User: The target is a DUF4426 domain-containing protein from Gammaproteobacteria: MSKFFLVNLIASIMLFSLPSQAEQKAQLGNYEVHYVAFNSTFIPAEVAKIYGLQRSRYNGLINITVLDSKSANKTPVAVNISGTARNLIGNQKNLEFKEIREGESIYYIAELRHSNEETFRFKLTIDDGKSQQLLEFQQKFYVD

The starting nanobody, numbered sequentially rather than by an antibody scheme, is: EVQLVESGGGLVQAGGSLRLSCVASGITLKNRSLAWYRQPPGNERDWVATILGVMKFYADSVKGRFTVSRDNAKNTLYLQMNSLEPEDTATYYCWDKRFDIWGQGTLVTVSS

The two are predicted to dock like this:
């Protein structure tokens, strides 16, 4: 009896641990929230200079984009974002999100220094002034 | 084998529009850092636009006129170019940052 339940539990754990290196989105309240983590060298040098982002193979970027899921065009929403990144051995870093406006788009980008193959668990609070939403995800970072 | 193939270039009068396509094979374009560059005749290659997830960034010279987009189902990157000017004349290349792979380019000529 237990072998069938163990297989299902293991499969559930494996599905939960699938790579999340692709951009993800979540429905949080009335918002569609897009989140992605990537190496800072993926940002063009010109953009990094304009917005004061450090391009380094040891510097990761986290982008959060908040869209109003109730609007027909999913219009961008300005919010306050705060939160932390905790690696697997328990070291925690506070994230500072910069608001970047590019035309009509609103991006929230935080910088995070990392080692090769370092995994962080993110806990972010998204606050629109009326309510708060919690976003959690995990990301592994690579040097190179 | 990973390949990027641009198309959609041609001759267009100033004020006109073109849409360039970049079809990928051997990789999936979803959630990748992809860019358009252009090389005007006799000049170096210049950055035009970048798409990374939902983020889109544009060179100042093309803001408001060009739009980058991606169709994940067709594995295709697009550059919609509106209000073209003679200064937009160039060979346009798509580029994937992760593998440092370029397409062959597609020529755009904007006549006055």
């Amino acid at each position: 009896m237990s072998k069938f339940f163990l297989v299902n539990l293991i499969a559930s754990i494996m599905l939960f641990s699938l790579p999340s290196q692709a951009e993800q989105k979540a429905q949080l309240g009335n918002y569609e929230v897009h989140y992605v983590a990537f190496n800072s060298t993926f940002i063009p040098a010109e953009v990094a200079k304009i917005y004061g982002l450090q391009r380094s193979r040891y510097n990761g970027l986290i982008n959060i984009t908040v869209l109003d899921s109730k609007s027909a065009n999913k219009t961008p929403v300005a919010v306050n974002i705060s939160g932390t990144a905790r690696n697997l051995i328990g070291n925690q870093k506070n994230l500072e999100f910069k608001e970047i406006r590019e035309g009509e788009s609103i991006y929230y980008i935080a910088e995070l220094r990392h080692s090769n193959e370092e995994t962080f668990r993110f806990k972010l609070t998204i606050d629109d002034g009326k309510s708060q939403q919690l976003l959690e995800f995990q990301q592994k970072f690579y040097v190179d | 084998e990973v390949q990027l193939v641009e198309s959609g270039g041609g001759l267009v009068q100033a004020g006109g529009s073109l849409r360039l396509s970049c079809v990928a094979s051997g990789i999936t374009l979803k959630n990748r850092s992809l860019a358009w560059y252009r090389q005007p005749p006799g000049n170096e290659r210049d950055w035009v636009a970048t798409i990374l997830g939902v983020m889109k960034f544009y060179a100042d010279s093309v803001k408001g006129r060009f739009t980058v987009s991606r169709d994940n189902a067709k594995n295709t990157l697009y550059l919609q170019m509106n209000s073209l000017e003679p200064e937009d004349t160039a060979t346009y290349y798509c580029w994937d940052k992760r593998f440092d792979i370029w397409g062959q380019g597609t020529l755009v000529t904007v006549s006055s």

Reply: Every structure and effect on binding here is a model's prediction, not a measurement.

User: In the first trial, do the binder swaps Val54→Leu and Phe57→Val tighten or loosen the complex?

Reply: They loosen the modelled complex greatly. In the parent's CDR2, Val54 rests on target His34 and Thr65, and Phe57 on target Val47, Tyr51, Glu102 and Tyr107. The variant cannot be placed reliably. Valine may be too short to replace the ring, but neither swap is tested alone.

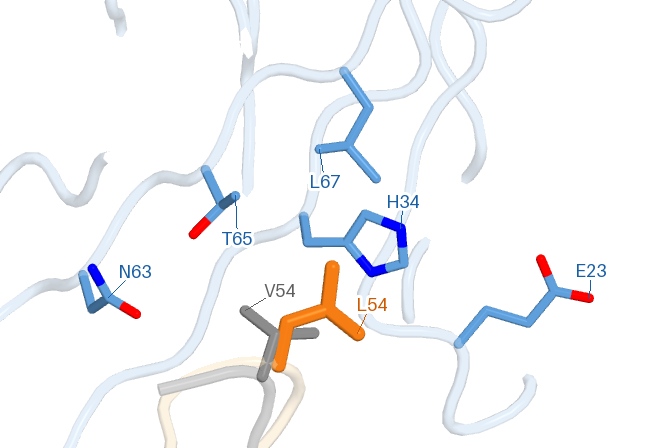
Val54→Leu, with the old side chain gray, the new one orange, and target residues including His34 and Thr65 blue. Each close-up shows one of several predicted models, with close polar atoms joined by dashes; the description keeps to bonds found in a majority of the models.

User: Would Tyr58→Ser be worth keeping?

Reply: Not especially; predicted binding barely changes. In CDR2, Tyr58 only grazes target Glu102, whereas serine makes a backbone hydrogen bond to it. Binder Val54 also meets target Glu23, but these additions bring no net gain.

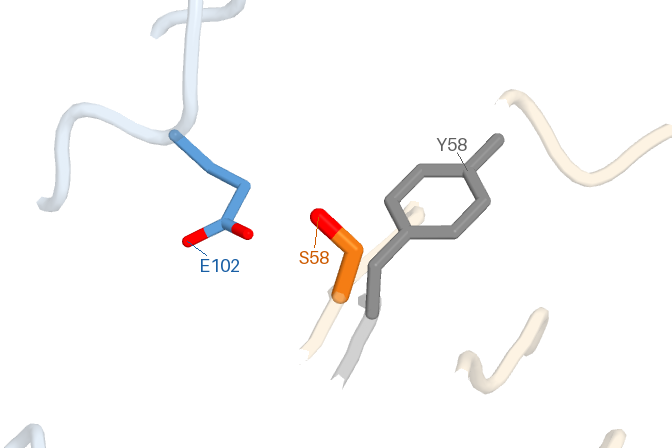
Tyr58→Ser beside target Glu102.

User: If we introduce Phe57→Met and Arg98→Gly, should the binder improve?

Reply: No, expect a decline. Methionine keeps target Val47 and Tyr51 but loses Glu102 and Tyr107, while glycine in CDR3 gives up a faint touch on target Phe42. Binder Met55 also leaves target Ile109, though binder Val54 gains a backbone hydrogen bond to target Tyr107. Lost packing is a plausible cause, but either swap could contribute.

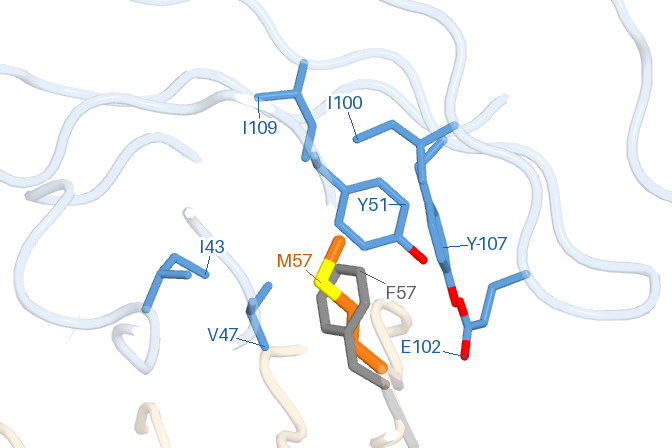
Phe57→Met among target Val47, Tyr51, Glu102 and Tyr107.

User: Do Val54→Tyr and Tyr58→Asn reduce binding?

Reply: No, predicted binding holds. Tyr54 keeps valine's contacts with target His34 and Thr65 and extends to Leu67, while the backbone of Asn58 hydrogen-bonds to target Glu102. There seems to be room for a larger residue at 54, with no evident reward.

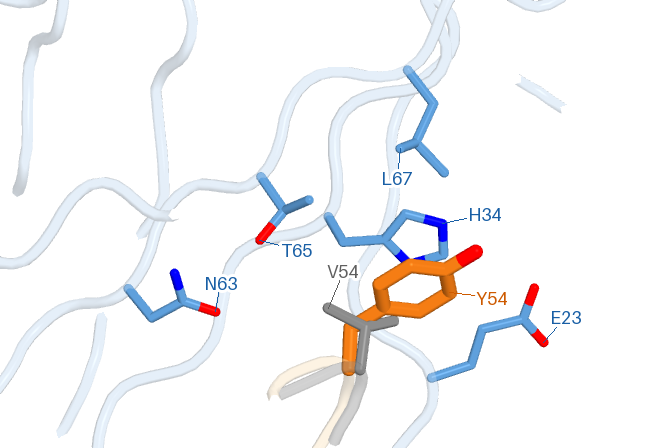
Val54→Tyr near target His34, Thr65 and Leu67.

User: Should I expect Leu52→Ile and Gly53→Ala to boost binding?

Reply: Yes, a boost is predicted, and this variant becomes the parent. In CDR2, Ile52 lies against target Phe38 and Phe42, as leucine does. Ala53 reaches target Val36, where glycine has no stable contact, although binder Phe57 slips off target Tyr51. The added methyl and shifted branch may fit this hydrophobic patch more snugly, but the credit belongs to the pair.

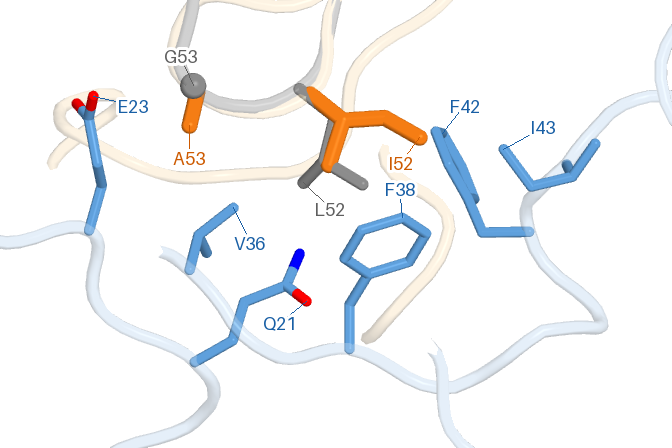
Leu52→Ile and Gly53→Ala near target Val36, Phe38 and Phe42, with the old binder laid onto the new pose.

User: Does the variant with Met55→Leu and Phe57→Leu bind less well than the parent?

Reply: No, just as well in the model. Leu55 retains target Phe38 and Tyr107 but drops Asn63. Leu57 retains target Val47 and Glu102 but drops Ile43 and Tyr107. New hydrogen bonds, from binder Asn31 to target Ala22 and binder Val54 to target Tyr107, may offset the thinner packing. The parent stays.

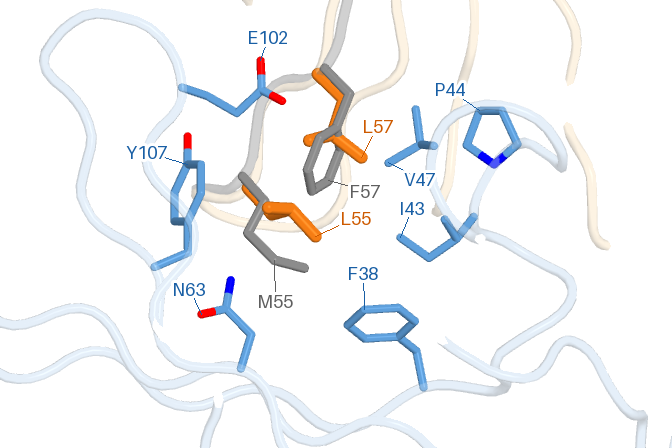
Met55→Leu and Phe57→Leu near target Phe38, Val47, Glu102 and Tyr107.

User: Does Ile52→Glu tighten or loosen the complex?

Reply: It loosens the modelled complex greatly. Glutamate still touches target Phe38 but loses Phe42. The likely cost is putting a charge, which prefers water, against aromatic rings that otherwise shelter a nonpolar side chain.

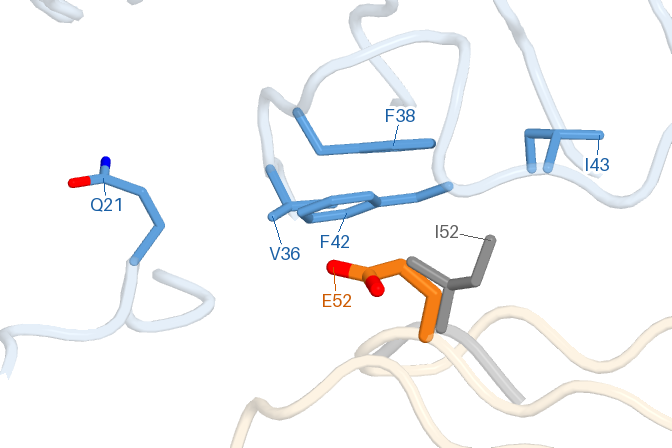
Ile52→Glu beside target Phe38 and Phe42.

User: Would Val54→Pro with Trp95→Tyr be worth adopting?

Reply: Not especially; computed binding hardly moves. Proline sits on target His34, as valine does, and position 95 in CDR3 has no lasting target contact with either ring. Binder Ala53 loses target Val36 while binder Phe57 regains target Tyr51, possibly an even trade.

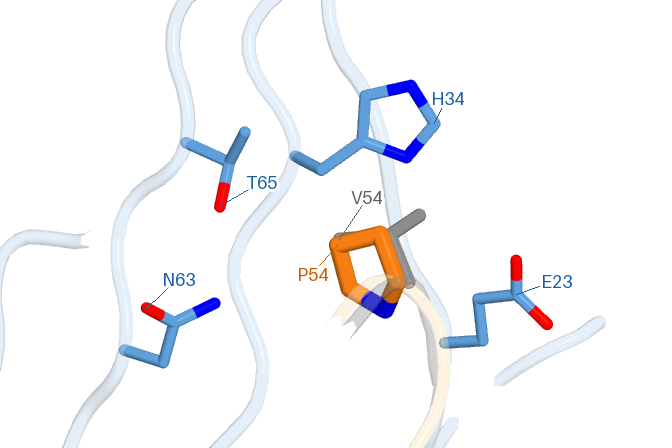
Val54→Pro near target His34 and Thr65.

User: With Ser33→Thr and Lys97→Arg, should we expect an improvement?

Reply: No, expect no meaningful change. In CDR1, Thr33 only brushes target Phe42, against which serine packs. In CDR3, Arg97 keeps lysine's contact with that ring and adds hydrogen bonding to target Thr41, but sits near the positive target Arg55. Repulsion or poorer packing may cancel the new bonding.

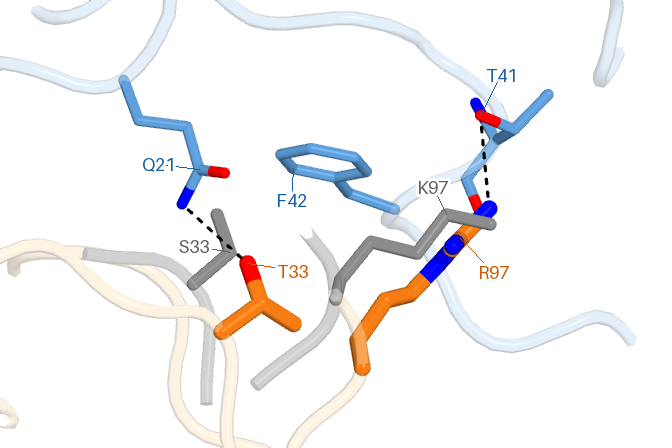
Lys97→Arg and Ser33→Thr near target Thr41 and Phe42.

User: Do Asn31→Lys and Arg98→Lys weaken binding?

Reply: No, binding holds in the prediction. Position 31 in CDR1 exchanges a light touch on target Ala22 for packing against target Gln24. Neither residue at 98 engages the target consistently here, so both sites look peripheral.

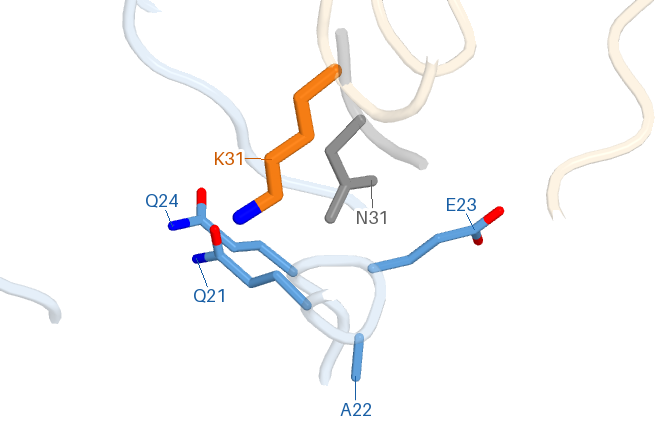
Asn31→Lys near target Ala22 and Gln24.

User: Should I expect a boost from Leu34→Phe and Lys56→Ile?

Reply: No, expect no change. Binder position 34, in CDR1, has no settled target contact before or after. In CDR2, Ile56 preserves lysine's hydrogen bond to target Tyr107. That bond uses the binder's backbone, which probably explains why such a different side chain is tolerated.

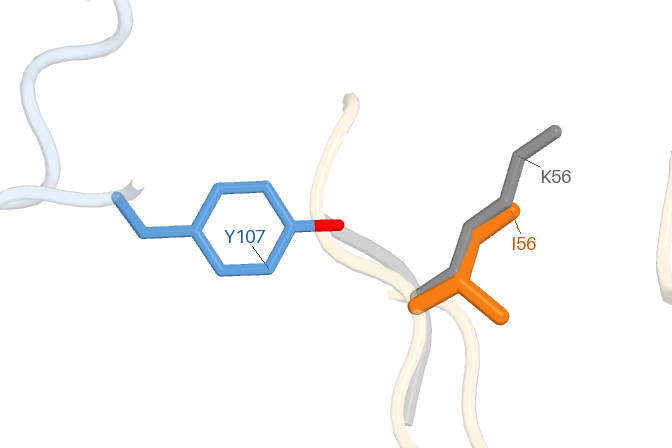
Lys56→Ile beside target Tyr107.

User: Does the Ser33→Pro variant bind less well than the parent?

Reply: No, it is predicted to bind better, and it becomes the parent. Serine and proline both lie against target Phe42, so the contacts alone do not explain the gain. Proline may stiffen CDR1 in a useful shape, or its ring may suit the aromatic face.

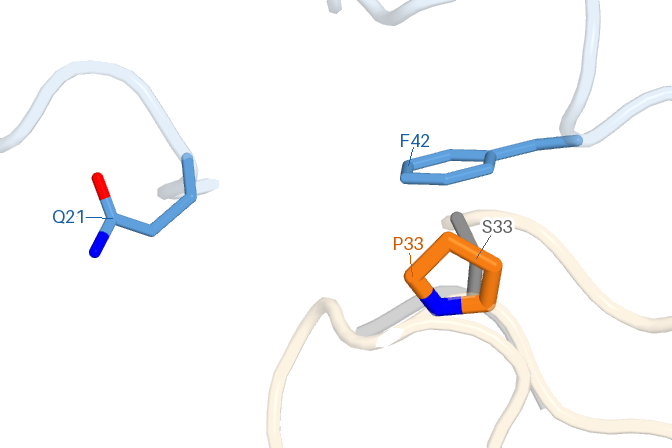
Ser33→Pro near target Gln21 and Phe42.

User: Do Ile52→Thr and Tyr58→Val make the complex tighter or looser?

Reply: Much looser, according to the model. The parent's Ile52 nestles against target Phe38, Phe42 and Ile43, whereas threonine merely skims Ile43. Position 58 has only a glancing contact with target Glu102 either way. That points toward the smaller, more polar residue at 52, though this trial does not isolate it.

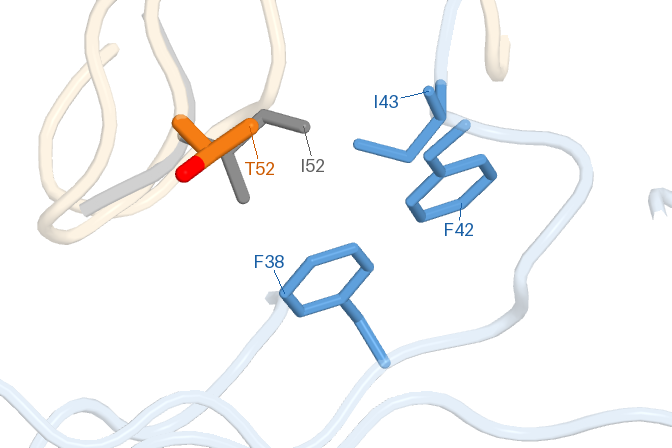
Ile52→Thr beside target Phe38, Phe42 and Ile43.

User: Is Asn31→Asp worth keeping?

Reply: Not especially; predicted binding stays about level. Asparagine contacts target Ala22 and Glu23. Aspartate keeps the first but places its negative charge near the second, a mismatch that water may screen at this loop.

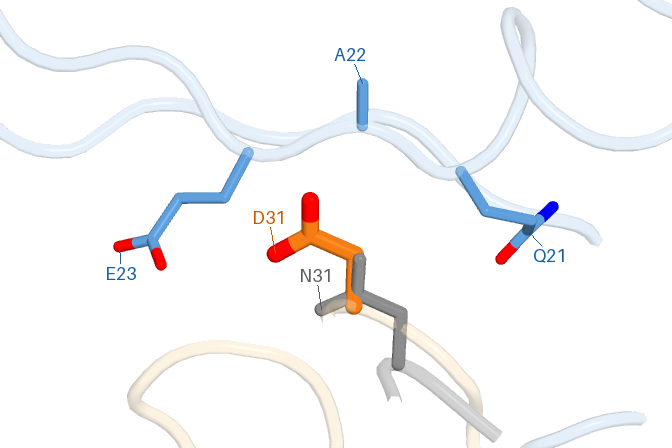
Asn31→Asp near target Ala22 and Glu23.

User: If we introduce Pro33→Gln and Ile52→Phe, should the binder get better?

Reply: No, expect a decline. Gln33 still meets target Phe42. Phe52 keeps target Phe38 and Phe42, loses Ile43 and adds Gln21 and Val36, while binder Thr50 shifts from target Pro44 to Phe42. Wider contact need not mean better fit: the bulky ring, the loss of proline or both could be responsible.

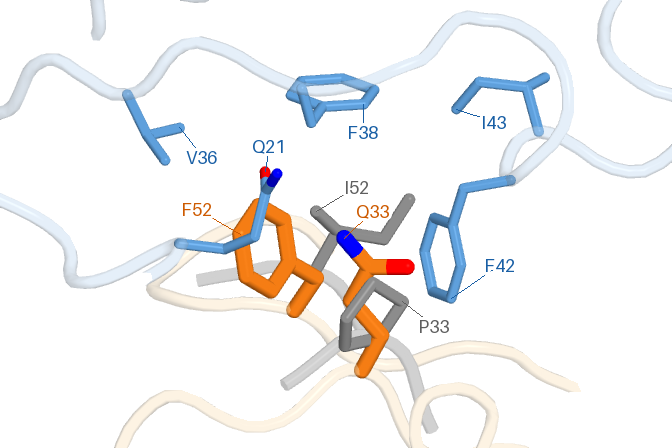
Ile52→Phe and Pro33→Gln near target Gln21, Val36, Phe38 and Phe42.

User: Do Lys56→Arg and Arg98→Phe reduce binding?

Reply: No, modelled binding holds. Arg56 maintains the backbone hydrogen bond to target Tyr107, and Phe98 grazes target Phe42 just as arginine does, so the interface changes little.

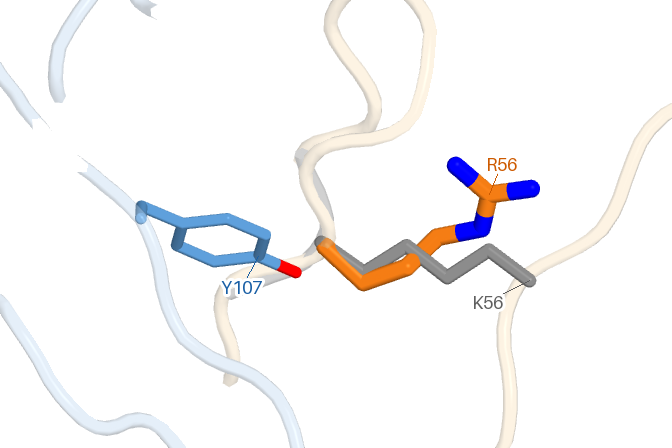
Lys56→Arg beside target Tyr107.

User: Should I expect Arg98→Leu to boost binding?

Reply: No, expect no change. Leucine turns a marginal contact with target Phe42 into fuller packing. Binder Pro33 and Ile52 already lie against that ring, so perhaps little is left to gain.

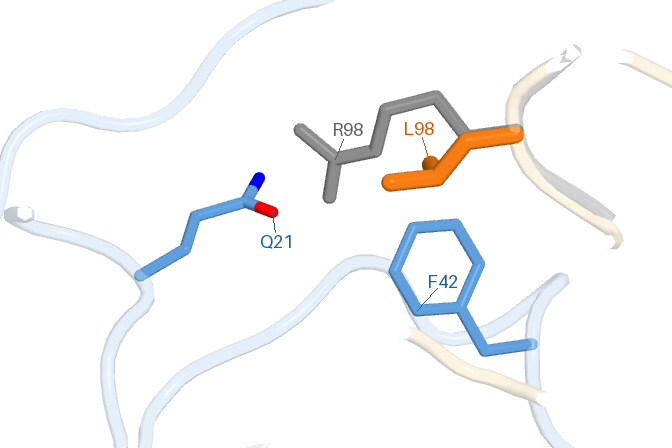
Arg98→Leu near target Gln21 and Phe42.

User: Does the variant with Val54→Ile and Tyr58→His bind less well than the parent?

Reply: No, it binds better in the model, and both swaps are kept. Ile54 contacts target His34 and Thr65, like valine, and His58 turns tyrosine's light touch on target Glu102 into a backbone hydrogen bond. Serine and asparagine make that bond without a gain, so it is unlikely to be the whole explanation. Isoleucine may fill its site better, but the two effects cannot be separated.

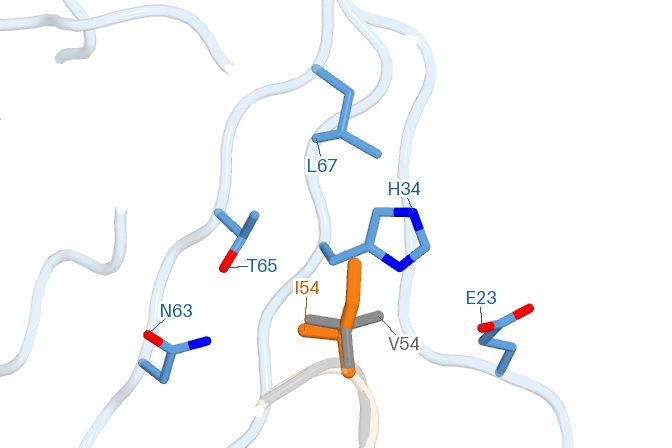
Val54→Ile near target His34 and Thr65.

User: Which design comes out best overall?

Reply: The one carrying Ser33→Pro, Leu52→Ile, Gly53→Ala, Val54→Ile and Tyr58→His. It is predicted to bind far better than the starting nanobody, with a confidently modelled interface.

Its sequence is: EVQLVESGGGLVQAGGSLRLSCVASGITLKNRPLAWYRQPPGNERDWVATIIAIMKFHADSVKGRFTVSRDNAKNTLYLQMNSLEPEDTATYYCWDKRFDIWGQGTLVTVSS

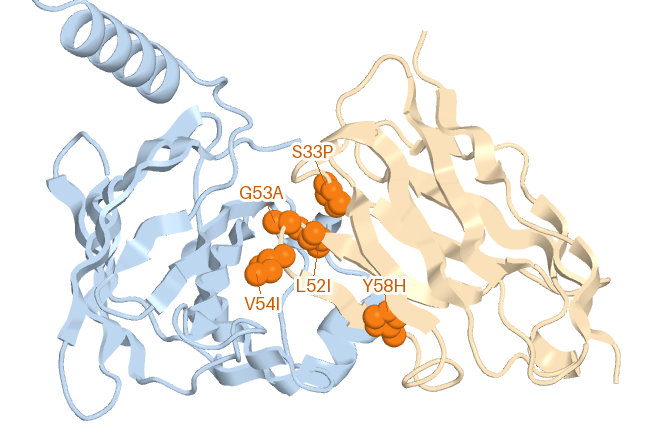
The final complex, with the target pale blue, the binder pale orange and the side chains that differ from the start as orange spheres.

User: What does this target want from a binder?

Reply: The predictions favor well-fitted nonpolar side chains over target Val36, Phe38, Phe42 and Ile43, supplied by binder Pro33, Ile52 and Ala53. They also favor binder Ile54, against target His34 and Thr65, together with binder His58. Binder Met55 and Phe57 extend the packing toward target Tyr107 and Val47. Sizeable hydrophobic residues suit both positions, and a pair of leucines is tolerated.

Binder positions 56 and 58 hydrogen-bond through their backbones to target Tyr107 and Glu102 and accept several side chains. In the framework, Trp47 lies on target Pro44, Glu46 and Val47, and Lys63 forms a salt bridge with target Glu102, though no swap tests either.

Above all, the predictions argue against a negative charge at binder position 52. Threonine or phenylalanine there, and valine or methionine at 57, also appear in poorer designs, each alongside another swap. Extra contacts from binder positions 31, 97 and 98 bring no clear predicted benefit.